Engineer: The target is SdhE, an FAD assembly factor from Alphaproteobacteria: MAEAETGLDARRKRLIFRAWHRGTRETDLILGRFADAHVAEFSDADMADFERLLDVPDPDIFVWVTGAGPVPKEDVSPVVERLIAFHHQVR

The starting binder is a nanobody: QWQLVESGGGLVQAGGSLRLSCTASGFTLSEYTNGWYRQTAGNEREWVAFIYDGGKTNYADSVKGRFTISRDNAKNTVYLQMNSLKPEDTAVYYCATIDFRDGISESWGQGTPVTVSS

Folding the sequences together gives this model.
Amino acid sequence: MAEAETGLDARRKRLIFRAWHRGTRETDLILGRFADAHVAEFSDADMADFERLLDVPDPDIFVWVTGAGPVPKEDVSPVVERLIAFHHQVR
Amino acid sequence: QWQLVESGGGLVQAGGSLRLSCTASGFTLSEYTNGWYRQTAGNEREWVAFIYDGGKTNYADSVKGRFTISRDNAKNTVYLQMNSLKPEDTAVYYCATIDFRDGISESWGQGTPVTVSS
């Protein structure tokens, strides 16, 4: 069987998979592209923050990332801030 | 060139209804997320409703149950049906198209004013 992925542990591979399999193209692109770019370098704290983010309903994530509404205090994290910045630096 | 043109705004009494239209030219609306925003004087633009390219919808809590976003692909037009209007709904309403392919980019219409009298 071909070696499909090297250099990434199972936790990181699962995070990338979850990020790409959200159920709308928009949310797949929002989370999946960010995960592809950053999950390999996440600290354990970043991975925990991202796992919590992946449990947020997709409509809320969409609203935060587009700037349509604010991130609630309880959902703020360095990873959420990086996600938002990631999508606004390519305007 | 991409253009979005809103229409259907006007003056209406509280409890009344309006239907806003937004027609696109230069691109196919259904390939993107489409939305409505509104803006009152002195405030930032706020989102009202989105329709995703797959047809799913999302609404701001303040309009949920009163407003409906829909799309007619044959006319390249997105609609906002606004029912049970309140004076608080008074704003300029903007149509937007949101592209996620290379970061987030938005295309906006010029806006259509809606006034809801008490």

With each chain numbered sequentially, where do they meet?

Analyst: The site is mostly helical. SdhE presents charged Arg25, Glu26 and Arg33 alongside nonpolar Leu29, Ile30, Pro59, Phe62 and Val63. All structures and binding effects here are computed, not measured.

Engineer: The first step is T33V, Y52F and D102Y. Binder Thr33 (CDR1) and Tyr52 (CDR2) contact target Glu26 and Phe62, with Thr33 hydrogen-bonding to Glu26. Asp102 (CDR3) grazes target Arg33 and Val90. Could these mutations weaken the interaction?

Analyst: Unlikely; predicted binding stays similar, so the parent sequence stands. Val33 loses the hydrogen bond while Phe52 adds target Pro59, changes that may offset each other.

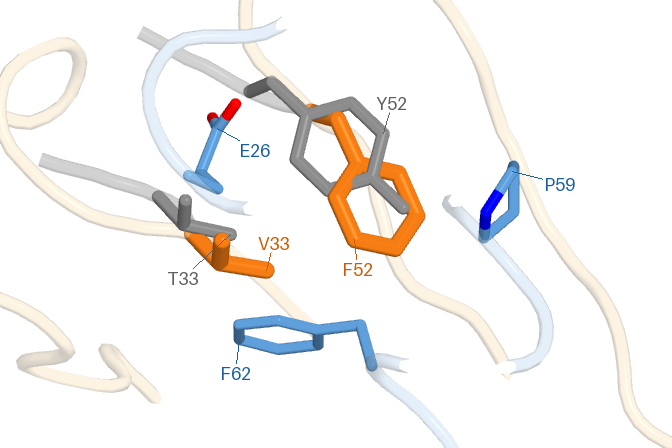
Y52F and T33V near target Glu26, Pro59 and Phe62, with old side chains gray, new ones orange and target residues blue. Dashes in these pictures mark polar contacts in a single prediction; some don't hold up in repeat predictions, and the text doesn't count them.

Engineer: In CDR3, Phe100 lies against target Glu26, Ile30, Phe62 and Thr66. Is binding enhanced by F100S with T33I and D102S?

Analyst: No, it is predicted to be greatly diminished, and no reliable complex emerges. Serine may strip away needed nonpolar contact, though any of the three could contribute.

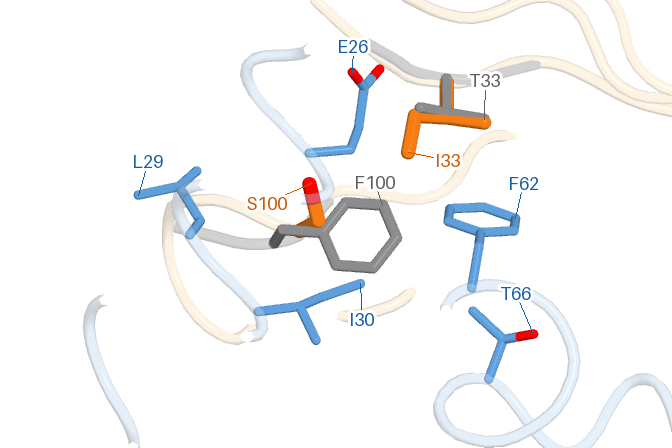
F100S and T33I laid onto the parent's pose, near target Glu26, Ile30 and Phe62.

Engineer: I'm thinking about Y52F, D99Y and F100V. Unlike Tyr52 and Phe100, binder Asp99 has no steady contact. Worth it?

Analyst: Probably, yes. A gain is predicted, and this becomes the parent sequence. Val100 sits against target Glu26, Leu29 and Ile30, Phe52 meets Pro59 and Phe62, and Tyr99 brushes Glu26. Binder Thr33 and Asp53 lose their hydrogen bonds to Glu26, and Asp53 its salt bridge to target Arg25. Better nonpolar fit may outweigh those losses, but no single mutation can take credit.

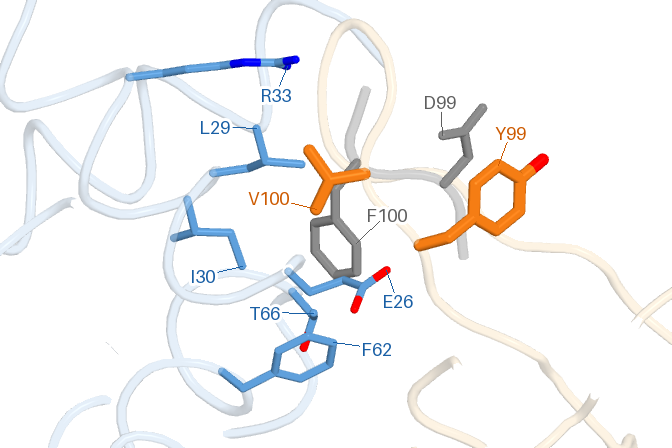
F100V and D99Y near target Glu26, Leu29 and Ile30.

Engineer: Binder Phe52 now rests on target Pro59 and Phe62. In CDR3, Gly103 grazes target His87 and Glu106 has no steady partner. Could F52W, G103I and E106Y weaken the interaction?

Analyst: Yes, a large loss is predicted, with no dependable binding geometry. Tryptophan may be too bulky, or the loop may need glycine's flexibility.

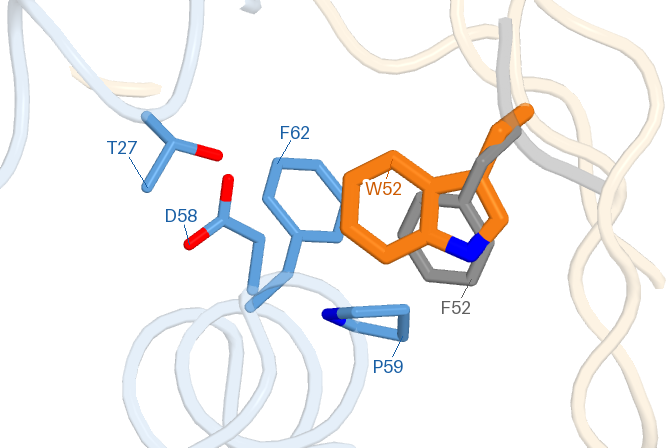
F52W near target Pro59 and Phe62.

Engineer: Phe50 in CDR2 covers target Phe62, Val63 and Ala68, while binder Tyr99 and Gly103 make only glancing contacts. Is binding enhanced by F50R, Y99R and G103F?

Analyst: No, predicted binding drops sharply, and the binder cannot be placed with confidence. Putting charge against that nonpolar patch is one plausible cause; replacing the glycine is another.

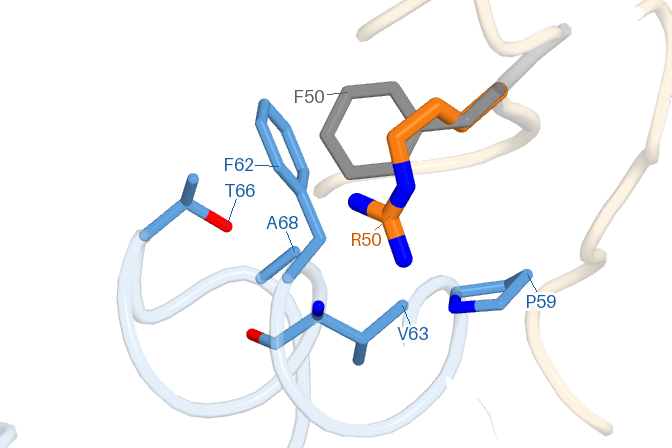
F50R laid onto the parent's pose, near target Phe62, Val63 and Ala68.

Engineer: In CDR3, Arg101 makes a backbone hydrogen bond to target Arg33, and Glu106 remains unengaged. Are R101L and E106Y worth making?

Analyst: Probably; binding is predicted to improve, and both join the parent sequence. Leu101 keeps the backbone bond, and Tyr106 skims target Thr66. The contacts explain little, though removing positive charge near Arg33 may help.

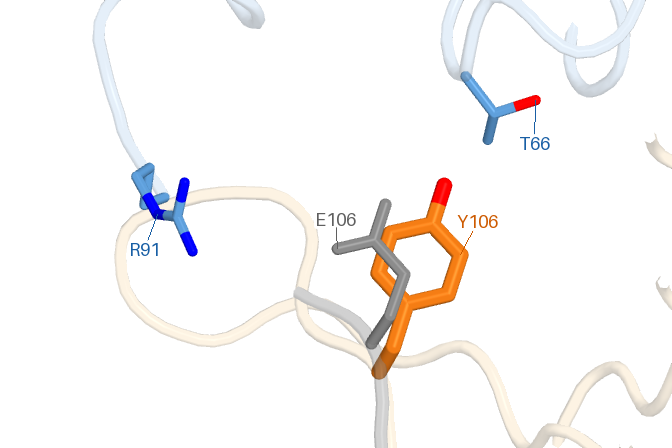
E106Y near target Thr66 and Arg91.

Engineer: Binder Val100 contacts target Glu26, Leu29 and Ile30, with a backbone hydrogen bond to Arg25. Tyr32 in CDR1 grazes Glu26, and Tyr106 skims Thr66. Could Y32F, V100F and Y106R weaken the interaction?

Analyst: Yes, it is expected to weaken greatly. Phe100 keeps those neighbors but loses the bond to Arg25, perhaps because its ring displaces the loop. Phe32 still grazes Glu26, and Arg106 hydrogen-bonds to target Thr66's backbone. Their shares of the loss are unresolved.

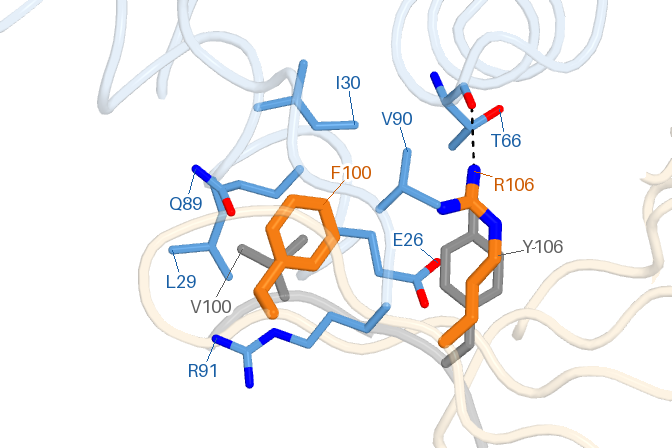
V100F and Y106R near target Glu26, Leu29, Ile30 and Thr66.

Engineer: Binder Asn58 in CDR2 hydrogen-bonds to target Asp60, Phe50 covers its nonpolar patch, and Asp102 brushes target Arg33. Is binding enhanced by F50Q, N58R and D102Y?

Analyst: No, computed binding is diminished. Arg58 gains a salt bridge to target Asp60 and contact with Val63, and Tyr102 stays peripheral. Gln50 only skims the surface, so losing the ring probably costs more than the salt bridge returns.

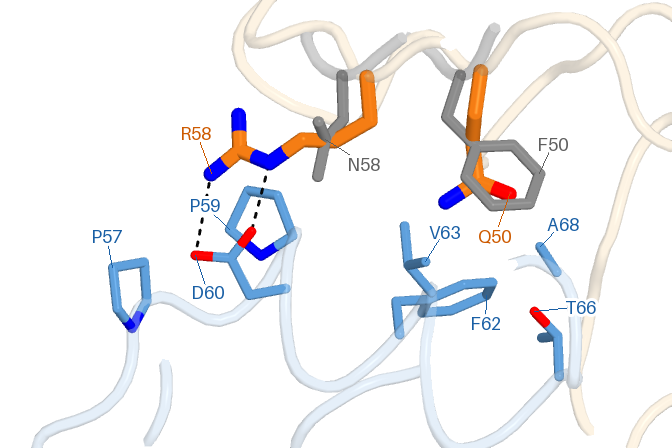
F50Q and N58R near target Asp60, Phe62 and Val63.

Engineer: I'm considering E31V, where the CDR1 glutamate lightly touches target Glu26. Worth it?

Analyst: Not for binding; no change is expected, and it is not kept. Val31 makes the same faint contact, apparently too peripheral for its charge to matter.

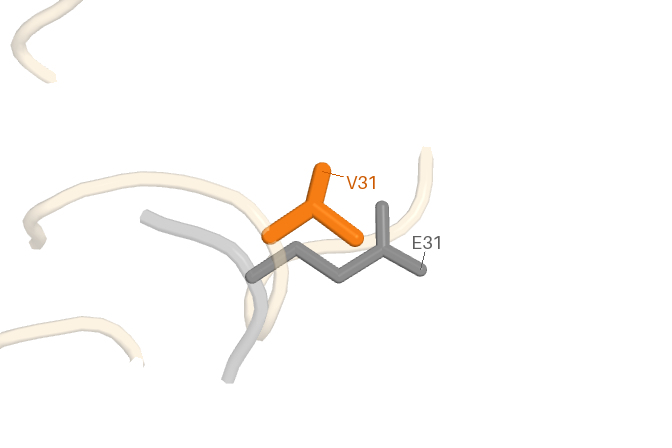
E31V, with no target residue close enough to draw.

Engineer: Binder Thr33 now just leans on target Phe62. Could T33V alone weaken the interaction?

Analyst: Unlikely; it is predicted to strengthen it, and enters the parent sequence. Val33 contacts both target Glu26 and Phe62. Threonine's hydrogen bond is already gone here, so swapping its hydroxyl for a methyl plausibly adds contact at little cost. In the first step, there was still a bond to lose.

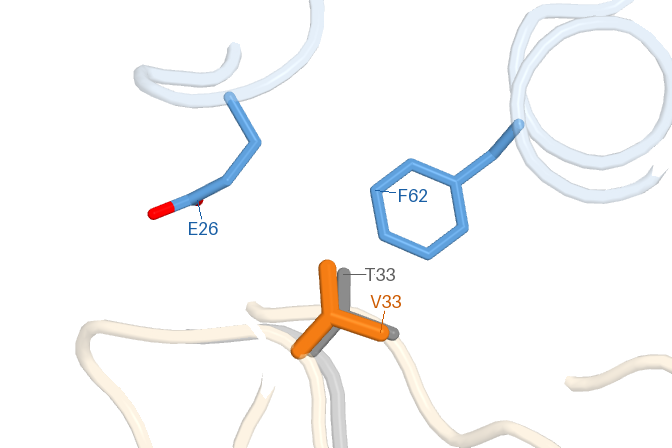
T33V near target Glu26 and Phe62.

Engineer: Binder Asp102 still brushes target Arg33. Is binding enhanced by D102Y alone?

Analyst: No, predicted binding is essentially unaltered, so aspartate stays. Tyr102 only grazes target Arg33 and Val90, probably burying little of its ring.

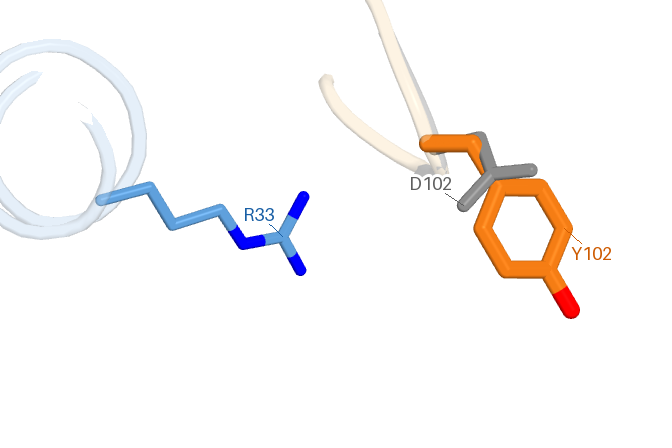
D102Y near target Arg33.

Engineer: Binder Val100 holds its backbone bond to target Arg25 beside Leu29 and Ile30, while Ser105 in CDR3 has no steady contact. Are V100H and S105T worthwhile?

Analyst: Probably not; binding is predicted to fall steeply. His100 hydrogen-bonds to target Glu26, Arg33 and His87 but loses Arg25. Thr105 remains unengaged, so the likelier cause is a larger, polar ring in a spot that suits valine.

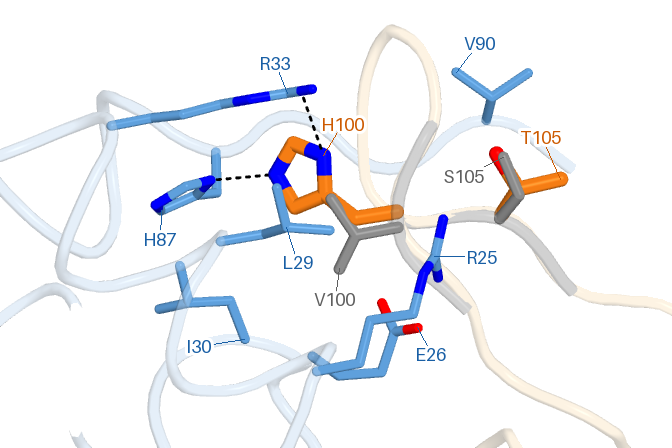
V100H and S105T near target Arg25, Glu26, Arg33 and His87.

Engineer: Could S105D, at that same unengaged serine, weaken the interaction?

Analyst: Unlikely; modelled binding stays similar, and serine remains. Asp105 forms a salt bridge with target Arg91, while binder Asn58 loses its bond to target Asp60. These may cancel, or the bridge may be too exposed to matter.

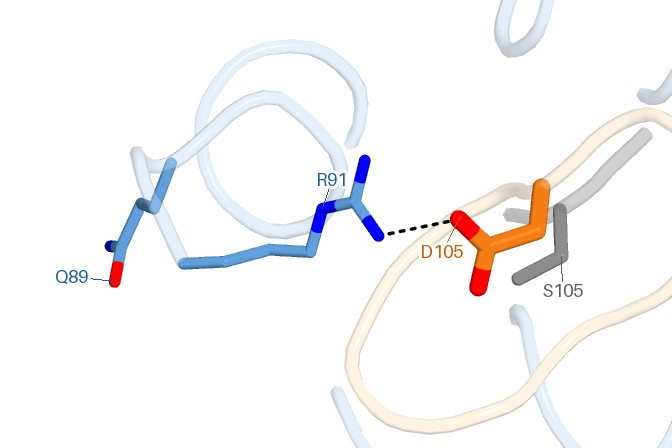
S105D near target Gln89 and Arg91.

Engineer: Binder Phe50 and Phe52 together cover target Pro59, Phe62, Val63 and Ala68. Is binding enhanced by F50Y, F52Y and S105D?

Analyst: No, a decline is predicted. Both rings keep their contacts, Tyr50 hydrogen-bonds to target Thr66, and Tyr52 to Pro59's backbone. Asp105 finds no steady partner. The new bonds may not repay the cost of removing those hydroxyls from water.

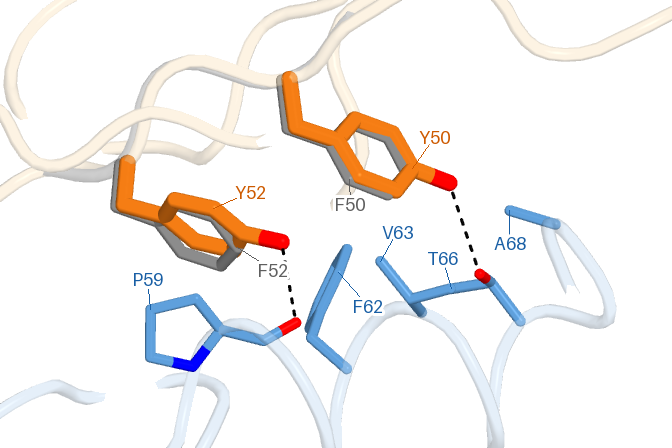
F50Y and F52Y near target Pro59, Phe62 and Thr66.

Engineer: In CDR3, Ile104 rests against target Val65 and Thr66, and Gly103 now lacks steady contact. Are G103N and I104L worth it?

Analyst: Probably not; weaker binding is expected. Leu104 keeps both partners and adds target His87, while Asn103 brushes target Phe86, His87 and Gln89. The contacts don't explain the loss; altered loop shape might.

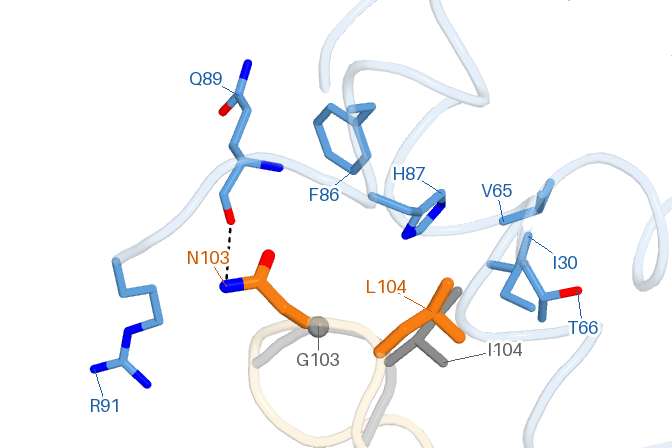
I104L and G103N near target Val65, Thr66 and His87.

Engineer: Binder Val100 and Leu101 make backbone bonds to target Arg25 and Arg33, and Tyr106 skims Thr66. Could V100I, L101F and Y106R weaken the interaction?

Analyst: Yes, the prediction is weaker binding. Ile100 and Phe101 preserve the contacts, and Arg106 bonds to target Thr66's backbone, so the cause is unclear. Both steps containing Y106R lose ground, but both also enlarge residue 100.

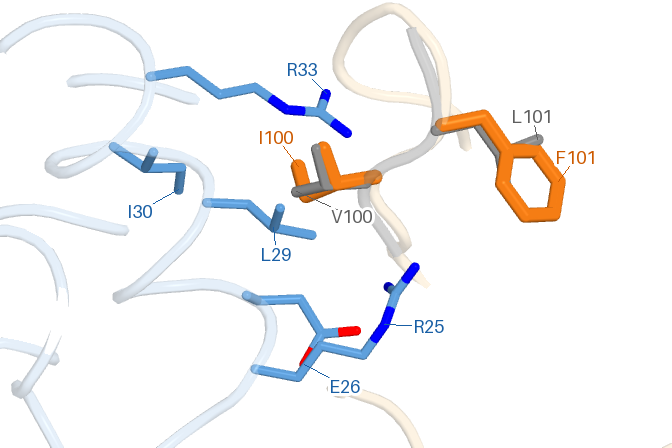
V100I and L101F near target Arg25, Leu29, Ile30 and Arg33.

Engineer: Which design comes out best overall?

Analyst: The one carrying T33V, Y52F, D99Y, V100 in place of phenylalanine, R101L and E106Y: QWQLVESGGGLVQAGGSLRLSCTASGFTLSEYVNGWYRQTAGNEREWVAFIFDGGKTNYADSVKGRFTISRDNAKNTVYLQMNSLKPEDTAVYYCATIYVLDGISYSWGQGTPVTVSS

It is predicted to bind far better than the start, with moderate confidence in the modelled interface.

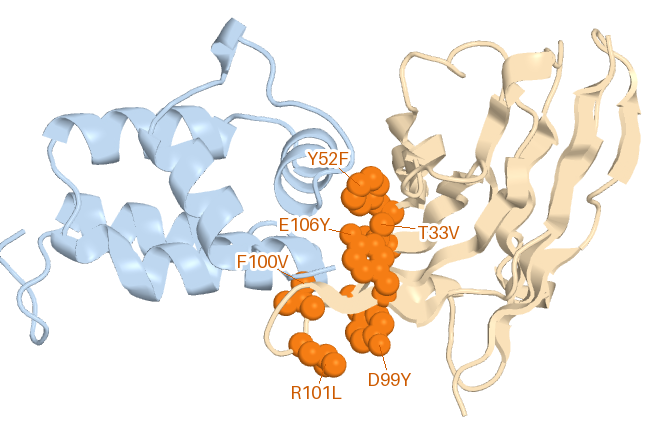
The final complex, with the target pale blue, the binder pale orange and side chains that differ from the start as orange spheres.

Engineer: What does this target want from a binder?

Analyst: The predictions favor a nonpolar cluster around target Phe62: phenylalanines at binder positions 50 and 52, with Val33 and Ile98, while framework Trp47 covers target Val63 and Ala68. In CDR3, they favor compact Val100 against target Leu29 and Ile30, and Ile104 against Val65 and Thr66. Binder Val100 and Leu101 supply backbone hydrogen bonds to target Arg25 and Arg33, and Asn58 bonds to Pro59 and Asp60.

Only T33V shows a predicted gain in isolation, and single mutations at binder positions 31, 102 and 105 change little. The combined steps argue against polar groups at 50, larger or polar residues at 100, and replacing Gly103. Extra hydrogen bonds or salt bridges do not appear worth disturbing the nonpolar fit.